# A minibinder against a RelE/ParE family toxin

A tryptophan on a helix, surrounded by small alanines and threonines, was the most distinctive residue of this site. The target was a type II toxin-antitoxin system RelE/ParE family toxin from Gemmataceae, and its partner was a 94-residue minibinder. All structures and binding outcomes described here were computed predictions, and none was measured.

Target sequence: MSYAVVWAPTAERQLAAVWTAAADRAAVTAASAWLDKRLASDPLRFGRPIDSSVHRSGSFDGLGVEFEVIEDDKRVIVHGVFTVP

Starting binder: SDEDLAELLPERLRAALEGVSFSVRFELFSKVMEAAEEADPGERDAAFDRAVDAGERLLRSRGVSPSKVDAFRSVASDIMSDVRRERFRESLDQ

Here is the predicted structure of the unmutated complex.
């Protein structure tokens, strides 16, 4: 893996809330695992920039994440989690 | 409450399982939460046993140290005790 992916405590709590409210909890769990793996590989090509090329949002299967890419450390920090219609 | 548990459990798992990947910790969260939501006391105890067993197998399959597997078991045991007390207290209000 190229990048270490870290989920901030706030993002983990938001994911837990999304999961608890979901009709299909297995789908939420699977989507989060997919995003965790996807962000570890070439995160600057995933999603769209929010206010810079390194502060981005992206989604998979109805689950969205806001993340920051710290190239110097080869690290991605997931700051937020949300649902996508 | 289930809302309180959903806020508390991720933090306890993060503390007990430092260095274990997020996706593994979240699978453990989901197993424990599903067990805790079982309404029937006998079924709930059995569901917790299955969730703990499955969680330990998952952690061992990922090479997680025995001490961290033990820490997960301790977190799950504490959660089970809290759920039992809360549900017993609720039954006395009825």
């Amino acid at each position: 893996m190229s990048y270490a992916v870290v989920w901030a405590p706030t993002a983990e709590r938001q994911l837990a809330a999304v999961w608890t409210a979901a009709a299909d909890r297995a789908a939420v769990t699977a989507a989060s695992a997919w995003l965790d793996k996807r962000l570890a590989s070439d995160p600057l090509r995933f999603g769209r920039p929010i206010d810079s090329s390194v502060h981005r949002s992206g989604s998979f299967d109805g689950l969205g994440v806001e993340f920051e890419v710290i190239e110097d450390d080869k690290r991605v920090i997931v700051h937020g989690v949300f649902t996508v219609p | 409450s289930d809302e309180d548990l959903a806020e508390l459990l991720p933090e306890r798992l993060r503390a007990a399982l430092e260095g274990v990947s997020f996706s593994v910790r979240f699978e453990l969260f989901s197993k424990v939460m599903e067990a805790a939501e079982e309404a029937d006391p006998g079924e709930r105890d059995a569901a917790f046993d299955r969730a703990v067993d499955a969680g330990e197998r998952l952690l061992r399959s990922r090479g997680v140290s025995p001490s961290k597997v033990d820490a997960f078991r301790s977190v799950a045991s504490d959660i089970m005790s809290d759920v039992r007390r809360e549900r017993f207290r609720e039954s006395l209000d009825q």

At the start, the binder's second helix laid Phe22, Phe26, Phe29 and Met33 along a surface that included the target's Trp7, Leu15 and Trp19. Binder Arg14 and Arg25 formed salt bridges with target Glu12. Each step below edited the template, meaning the best binder so far, and was judged against it.

1. Glutamine in place of Glu7 was predicted to be advantageous. In the binder's first helix, the glutamate had only grazed target Arg13, whereas glutamine formed a hydrogen bond to that residue's backbone. An amide can donate a hydrogen bond and a charged carboxylate cannot, which may explain the gain. This design became the template.

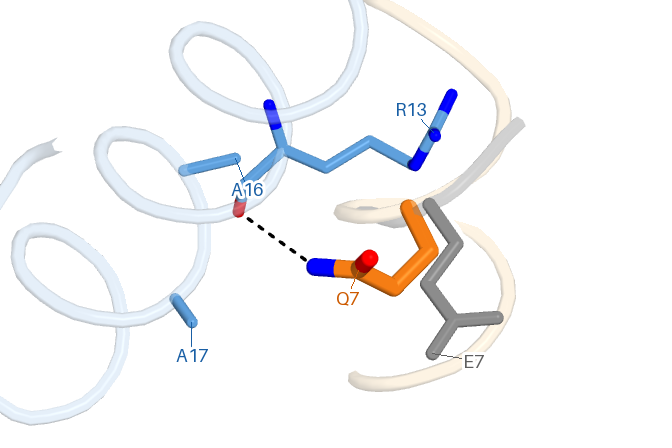
Glutamine (orange) in place of Glu7 (gray), with the target's Arg13, Ala16 and Ala17 in blue. Dashes in these pictures mark polar contacts in a single prediction; the description keeps to bonds found in a majority of the models.

2. Glutamate in place of Gln7, tyrosine in place of Phe22 and tryptophan in place of Phe26 gave a poorer predicted binder. The new rings kept most of the old packing and added hydrogen bonds, Tyr22 to target Ser32 and Trp26 to target Thr29. However, position 7 lost its backbone bond, and binder Ser23 left target Ala33. Undoing the first step could account for the decline, so neither ring could be judged separately. The template was kept.

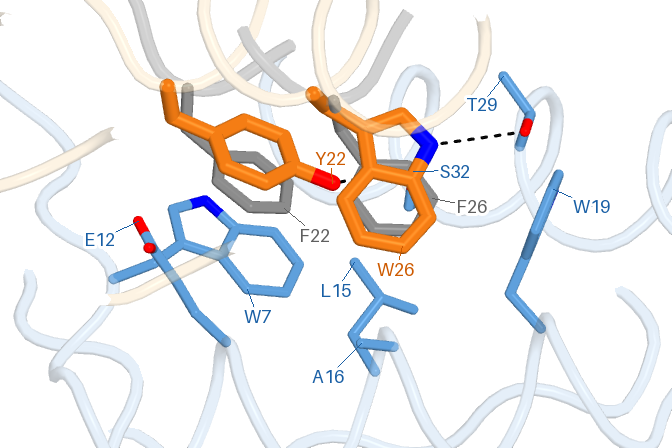
Tyrosine in place of Phe22 and tryptophan in place of Phe26, near target Trp7, Trp19, Thr29 and Ser32.

3. Leucine in place of Phe26 was expected to reduce affinity sharply. The phenyl ring had rested against the target's Leu15, Ala16, Trp19 and Thr29, of which leucine reached only Thr29. Binder Ser23 again parted from target Ala33. Although hydrophobic, leucine apparently fitted this patch poorly, and Phe26 stayed.

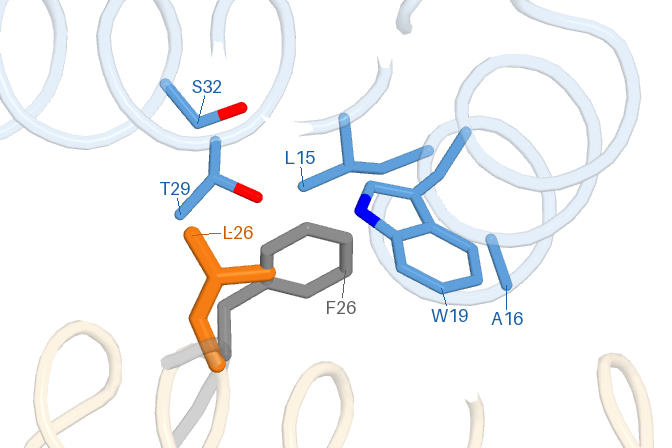
Leucine in place of Phe26, among target Leu15, Ala16, Trp19, Thr29 and Ser32.

4. Leucine in place of Ala6, together with alanine in place of Gln7, was predicted to be severely damaging. Ala6 had brushed the target's Ala16 and Thr20, yet the larger leucine found no lasting partner. Alanine at position 7 had no amide to offer the backbone of target Arg13. That loss probably contributed, but the edits were not separated, and both were discarded.

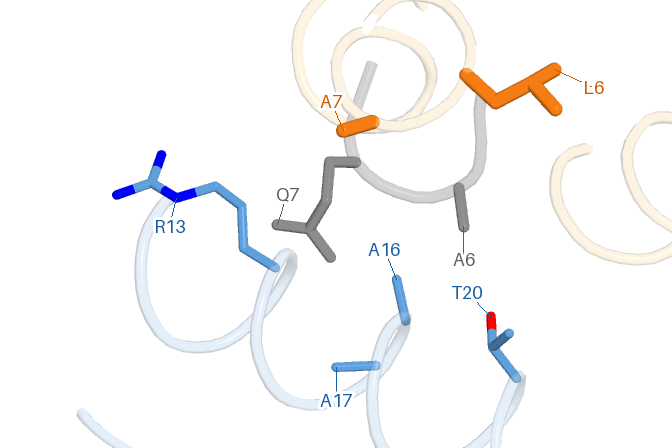
Leucine in place of Ala6 and alanine in place of Gln7, with target Arg13, Ala16, Ala17 and Thr20.

5. Tyrosine in place of Pro10 left predicted binding about the same. Proline had scarcely reached the target's Glu12 and Ala16. Tyrosine lay against both and against target Arg13, and hydrogen-bonded to that glutamate. Binder Glu3 and Ala6 also gained packing, but the binder lost its Gln7 hydrogen bond, Arg14 salt bridge and Ser23 contact. Gains and losses seemingly cancelled, and the template stood.

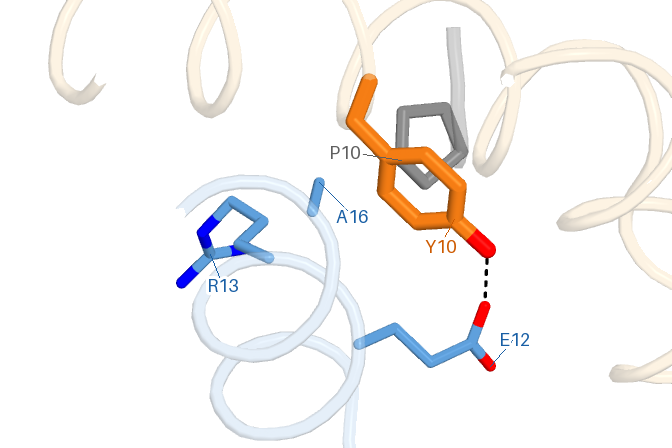
Tyrosine in place of Pro10, beside target Glu12, Arg13 and Ala16.

6. With alanine in place of Arg14 and tyrosine in place of Phe26, the design was a far poorer predicted binder. From the first helix, arginine had bonded to the backbone of target Trp7, leaned on target Pro9 and paired with target Glu12. Alanine did none of this. Tyr26 lost target Ala16 and the binder's Gln7 bond disappeared, although binder Glu11 gained a salt bridge to target Arg13. Removing the arginine plausibly mattered, though its share was unknown. Neither edit was retained.

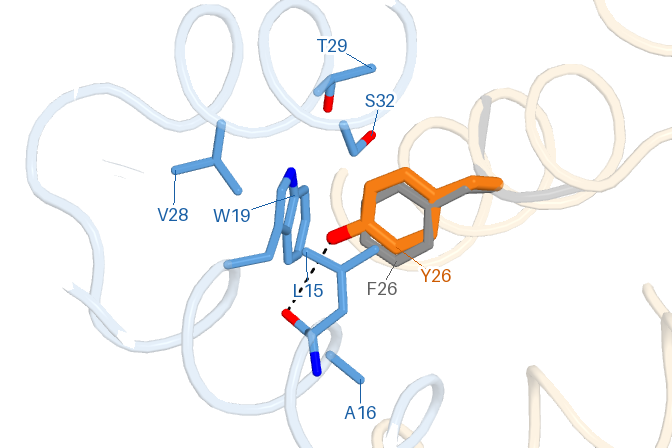
Tyrosine in place of Phe26, with target Leu15, Ala16, Trp19 and Thr29.

7. Methionine in place of Pro10 and valine in place of Ser30 were together expected to enhance affinity. Methionine settled on the target's Glu12 and Ala16, which proline had only skimmed. Valine met target Trp19 as serine had, but with a nonpolar surface suited to an indole ring. Either could have supplied the benefit. Elsewhere, binder Asp2 gained a salt bridge to target Arg25, while binder Phe22, Ser23 and Phe26 shed some packing. Both edits entered the template.

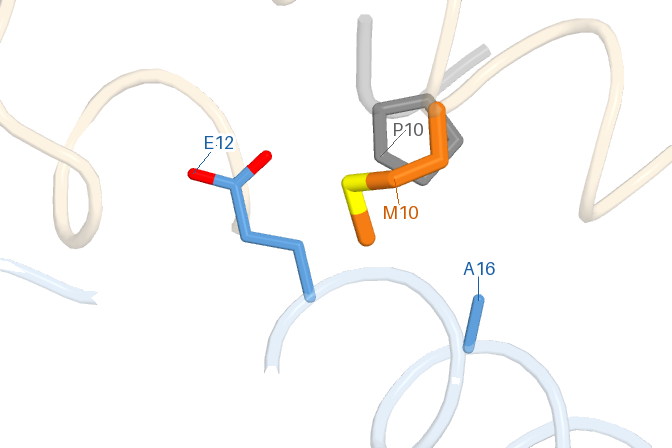
Methionine in place of Pro10, next to target Glu12 and Ala16.

8. Histidine in place of Phe22 was predicted to be tolerated, with no clear change. The smaller, more polar ring still lay against the target's Trp7 and Glu12, giving up target Leu15 but adding a hydrogen bond to the glutamate. Binder Ala6 also reached target Thr20. The new interactions may have offset the lost nonpolar contact. The template kept phenylalanine.

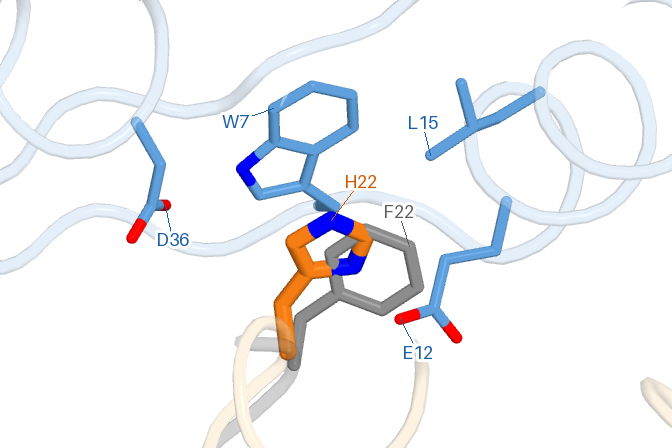
Histidine in place of Phe22, among target Trp7, Glu12, Leu15 and Asp36.

9. Tyrosine in place of Phe26, this time alone, made a poorer predicted binder. It hydrogen-bonded to target Thr29 but lost target Trp19. The first helix gained some packing while forfeiting its Asp2 salt bridge and Gln7 hydrogen bond. Accommodating the hydroxyl may have shifted the ring and the wider interface at a cost greater than the new bond repaid. The edit was dropped.

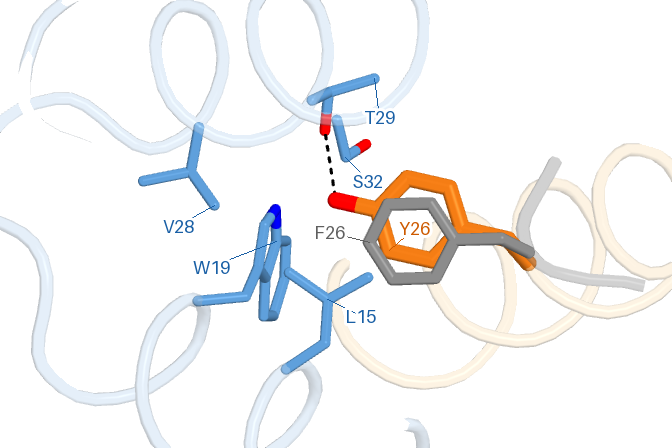
Tyrosine in place of Phe26, near target Leu15, Trp19, Val28, Thr29 and Ser32.

10. Isoleucine in place of the binder's Arg25, with leucine in place of Phe26, was expected to reduce affinity. Uncharged isoleucine could not maintain the salt bridge to target Glu12, and leucine made only glancing contact with the target's Leu15, Thr29 and Ser32. The first helix again traded polar bonds for packing, and binder Arg14 left target Pro9. Either edit could have been responsible, and the template was unchanged.

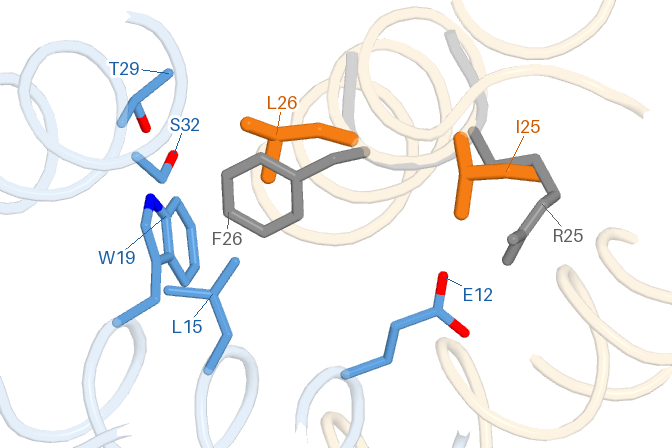
Isoleucine in place of binder Arg25 and leucine in place of Phe26, with target Glu12, Leu15, Trp19 and Thr29.

11. Lysine in place of Arg14, histidine in place of Phe29 and leucine in place of Val30 were predicted to be highly damaging. Previously, the arginine had engaged the target's Pro9 and Glu12, while the other two residues had lain against target Trp19. The edited binder could not be placed reliably on the target, so no new contacts were available to explain the result. All three edits were set aside.

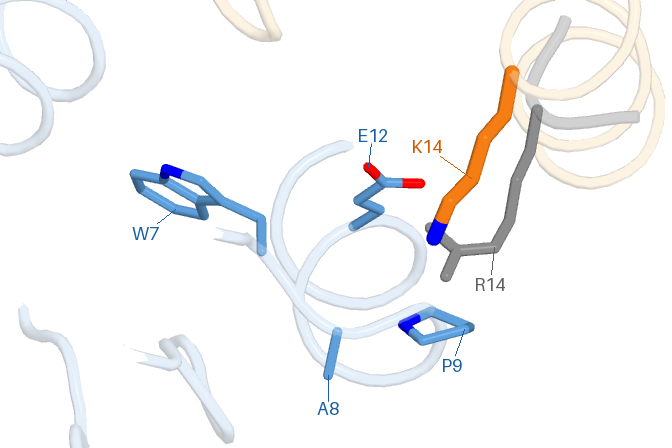
Lysine in place of Arg14, with target Trp7, Ala8, Pro9 and Glu12.

12. Aspartate in place of Glu37 had little effect on expected affinity. From the second helix, glutamate had formed a salt bridge with target Arg25, which the shorter aspartate hardly reached. This suggested that the bridge contributed little, as is common for ion pairs that compete with water. Glutamate remained in the template.

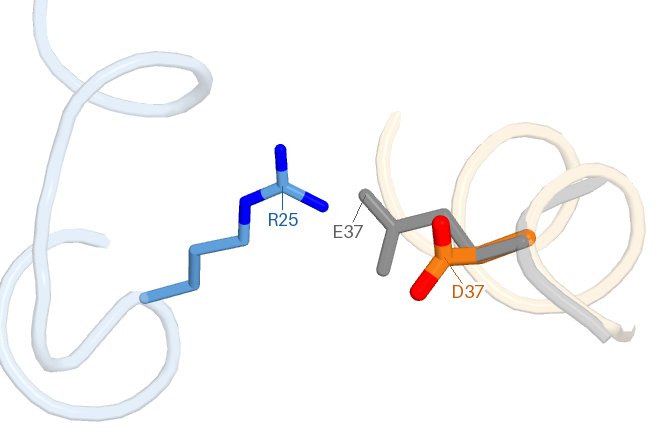
Aspartate in place of Glu37, beside target Arg25.

13. Methionine in place of Asp2, isoleucine in place of Glu3 and leucine in place of Glu37 produced a better predicted binder. The salt bridges from positions 2 and 37 to target Arg25 disappeared, and Met2 only brushed target Thr20. However, Ile3 made firmer contact with the target's Ala17 and Thr20, and Leu37 lay against the target's Trp19 and Arg25. Binder Ala6, Gln7 and Glu11 gained packing too. Nonpolar contact seemingly suited this region better than charge pairing, although no single edit could be credited. All three were carried forward.

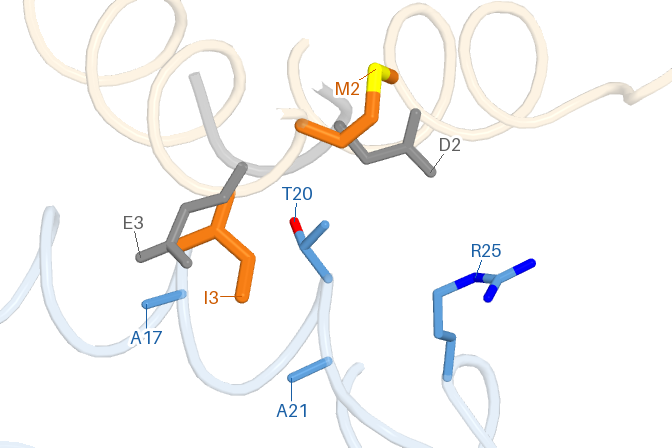
Methionine in place of Asp2 and isoleucine in place of Glu3, near target Ala17, Thr20, Ala21 and Arg25.

14. Glutamate in place of both Arg14 and Leu37 was predicted to be damaging. Position 14 lost its hold on the target's Trp7 and Pro9, and now presented a negative charge to target Glu12, a likely source of repulsion. Position 37 recovered its salt bridge to target Arg25 but surrendered target Trp19. Both changes may have contributed, and neither was adopted.

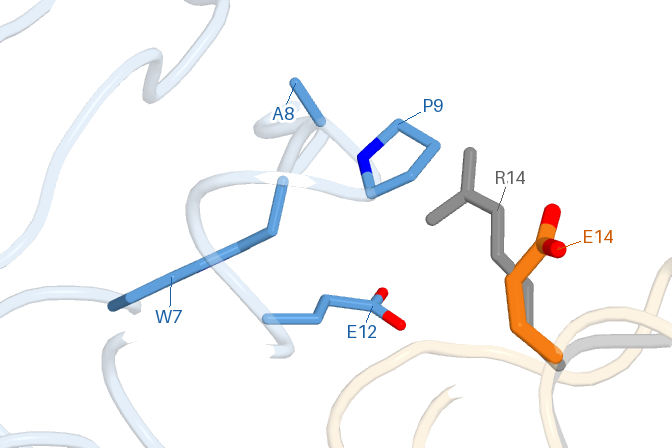
Glutamate in place of Arg14, with target Trp7, Ala8, Pro9 and Glu12.

15. Isoleucine in place of Phe26 was predicted to be tolerated, leaving the design about level with the template. It kept target Leu15 but lost the target's Trp19 and Thr29, while binder Phe22 exchanged target Glu12 for target Asp36. These contacts did not explain why isoleucine was accepted when leucine had not been. Its different branching, or the packing added to the template since then, might have mattered. Phenylalanine was retained.

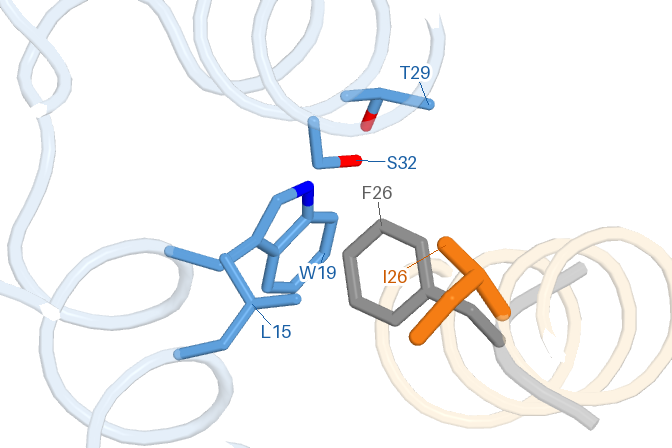
Isoleucine in place of Phe26, among target Leu15, Trp19, Thr29 and Ser32.

16. Methionine in place of Ile3 and isoleucine in place of Met10 gave a comparable predicted binder. Each preserved its predecessor's contacts, with Met3 extending to target Ala21 and Ile10 to target Arg13. Against this, binder Gln7 and Phe26 lost some packing, and binder Arg14 lost its bond to the backbone of target Trp7. The two positions appeared to accept this exchange of nonpolar shapes, but the template stayed as it was.

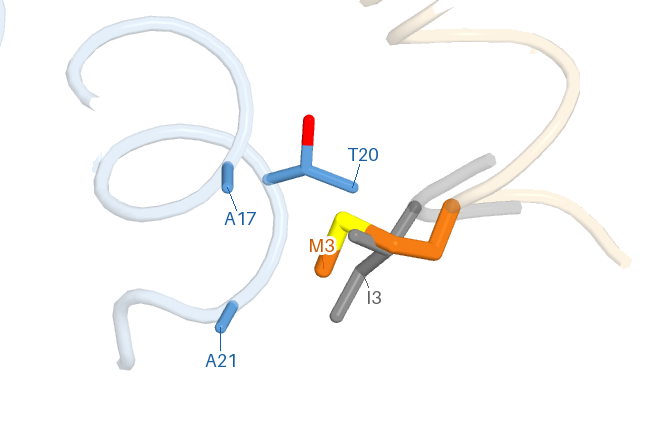
Methionine in place of Ile3, beside target Ala17, Thr20 and Ala21.

The best design overall came from step 13. It differed from the start by Met2, Ile3, Gln7, Met10, Val30 and Leu37, and it was a far better predicted binder, with a confidently modelled interface.

Final binder: SMIDLAQLLMERLRAALEGVSFSVRFELFVKVMEAALEADPGERDAAFDRAVDAGERLLRSRGVSPSKVDAFRSVASDIMSDVRRERFRESLDQ

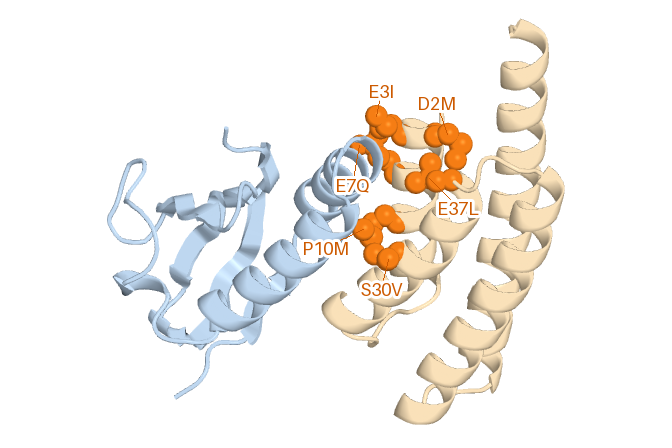
The final complex, with the target in pale blue, the binder in pale orange and side chains that differ from the start as orange spheres.

The predictions favored broad, largely nonpolar coverage of the target helix bearing Trp19. The binder's Phe26, Phe29, Val30, Met33, Glu34 and Leu37 gathered around that tryptophan, while hydrophobic side chains at binder positions 3 and 10 covered the target's Ala16, Ala17 and Thr20. Binder position 22 accepted phenylalanine or histidine. Phenylalanine was the dependable choice at position 26, although isoleucine matched it in the final template.

They also favored polar groups at particular binder positions: glutamine at 7 for the backbone of target Arg13, and arginines at 14 and 25 for target Glu12, though these arginines were only ever replaced alongside other edits. Salt bridges to target Arg25 appeared dispensable. The predictions weighed against leucine or tyrosine at position 26, and against combinations that removed the glutamine or either arginine. A new hydrogen bond or extra packing often brought no predicted gain when established contacts were lost with it.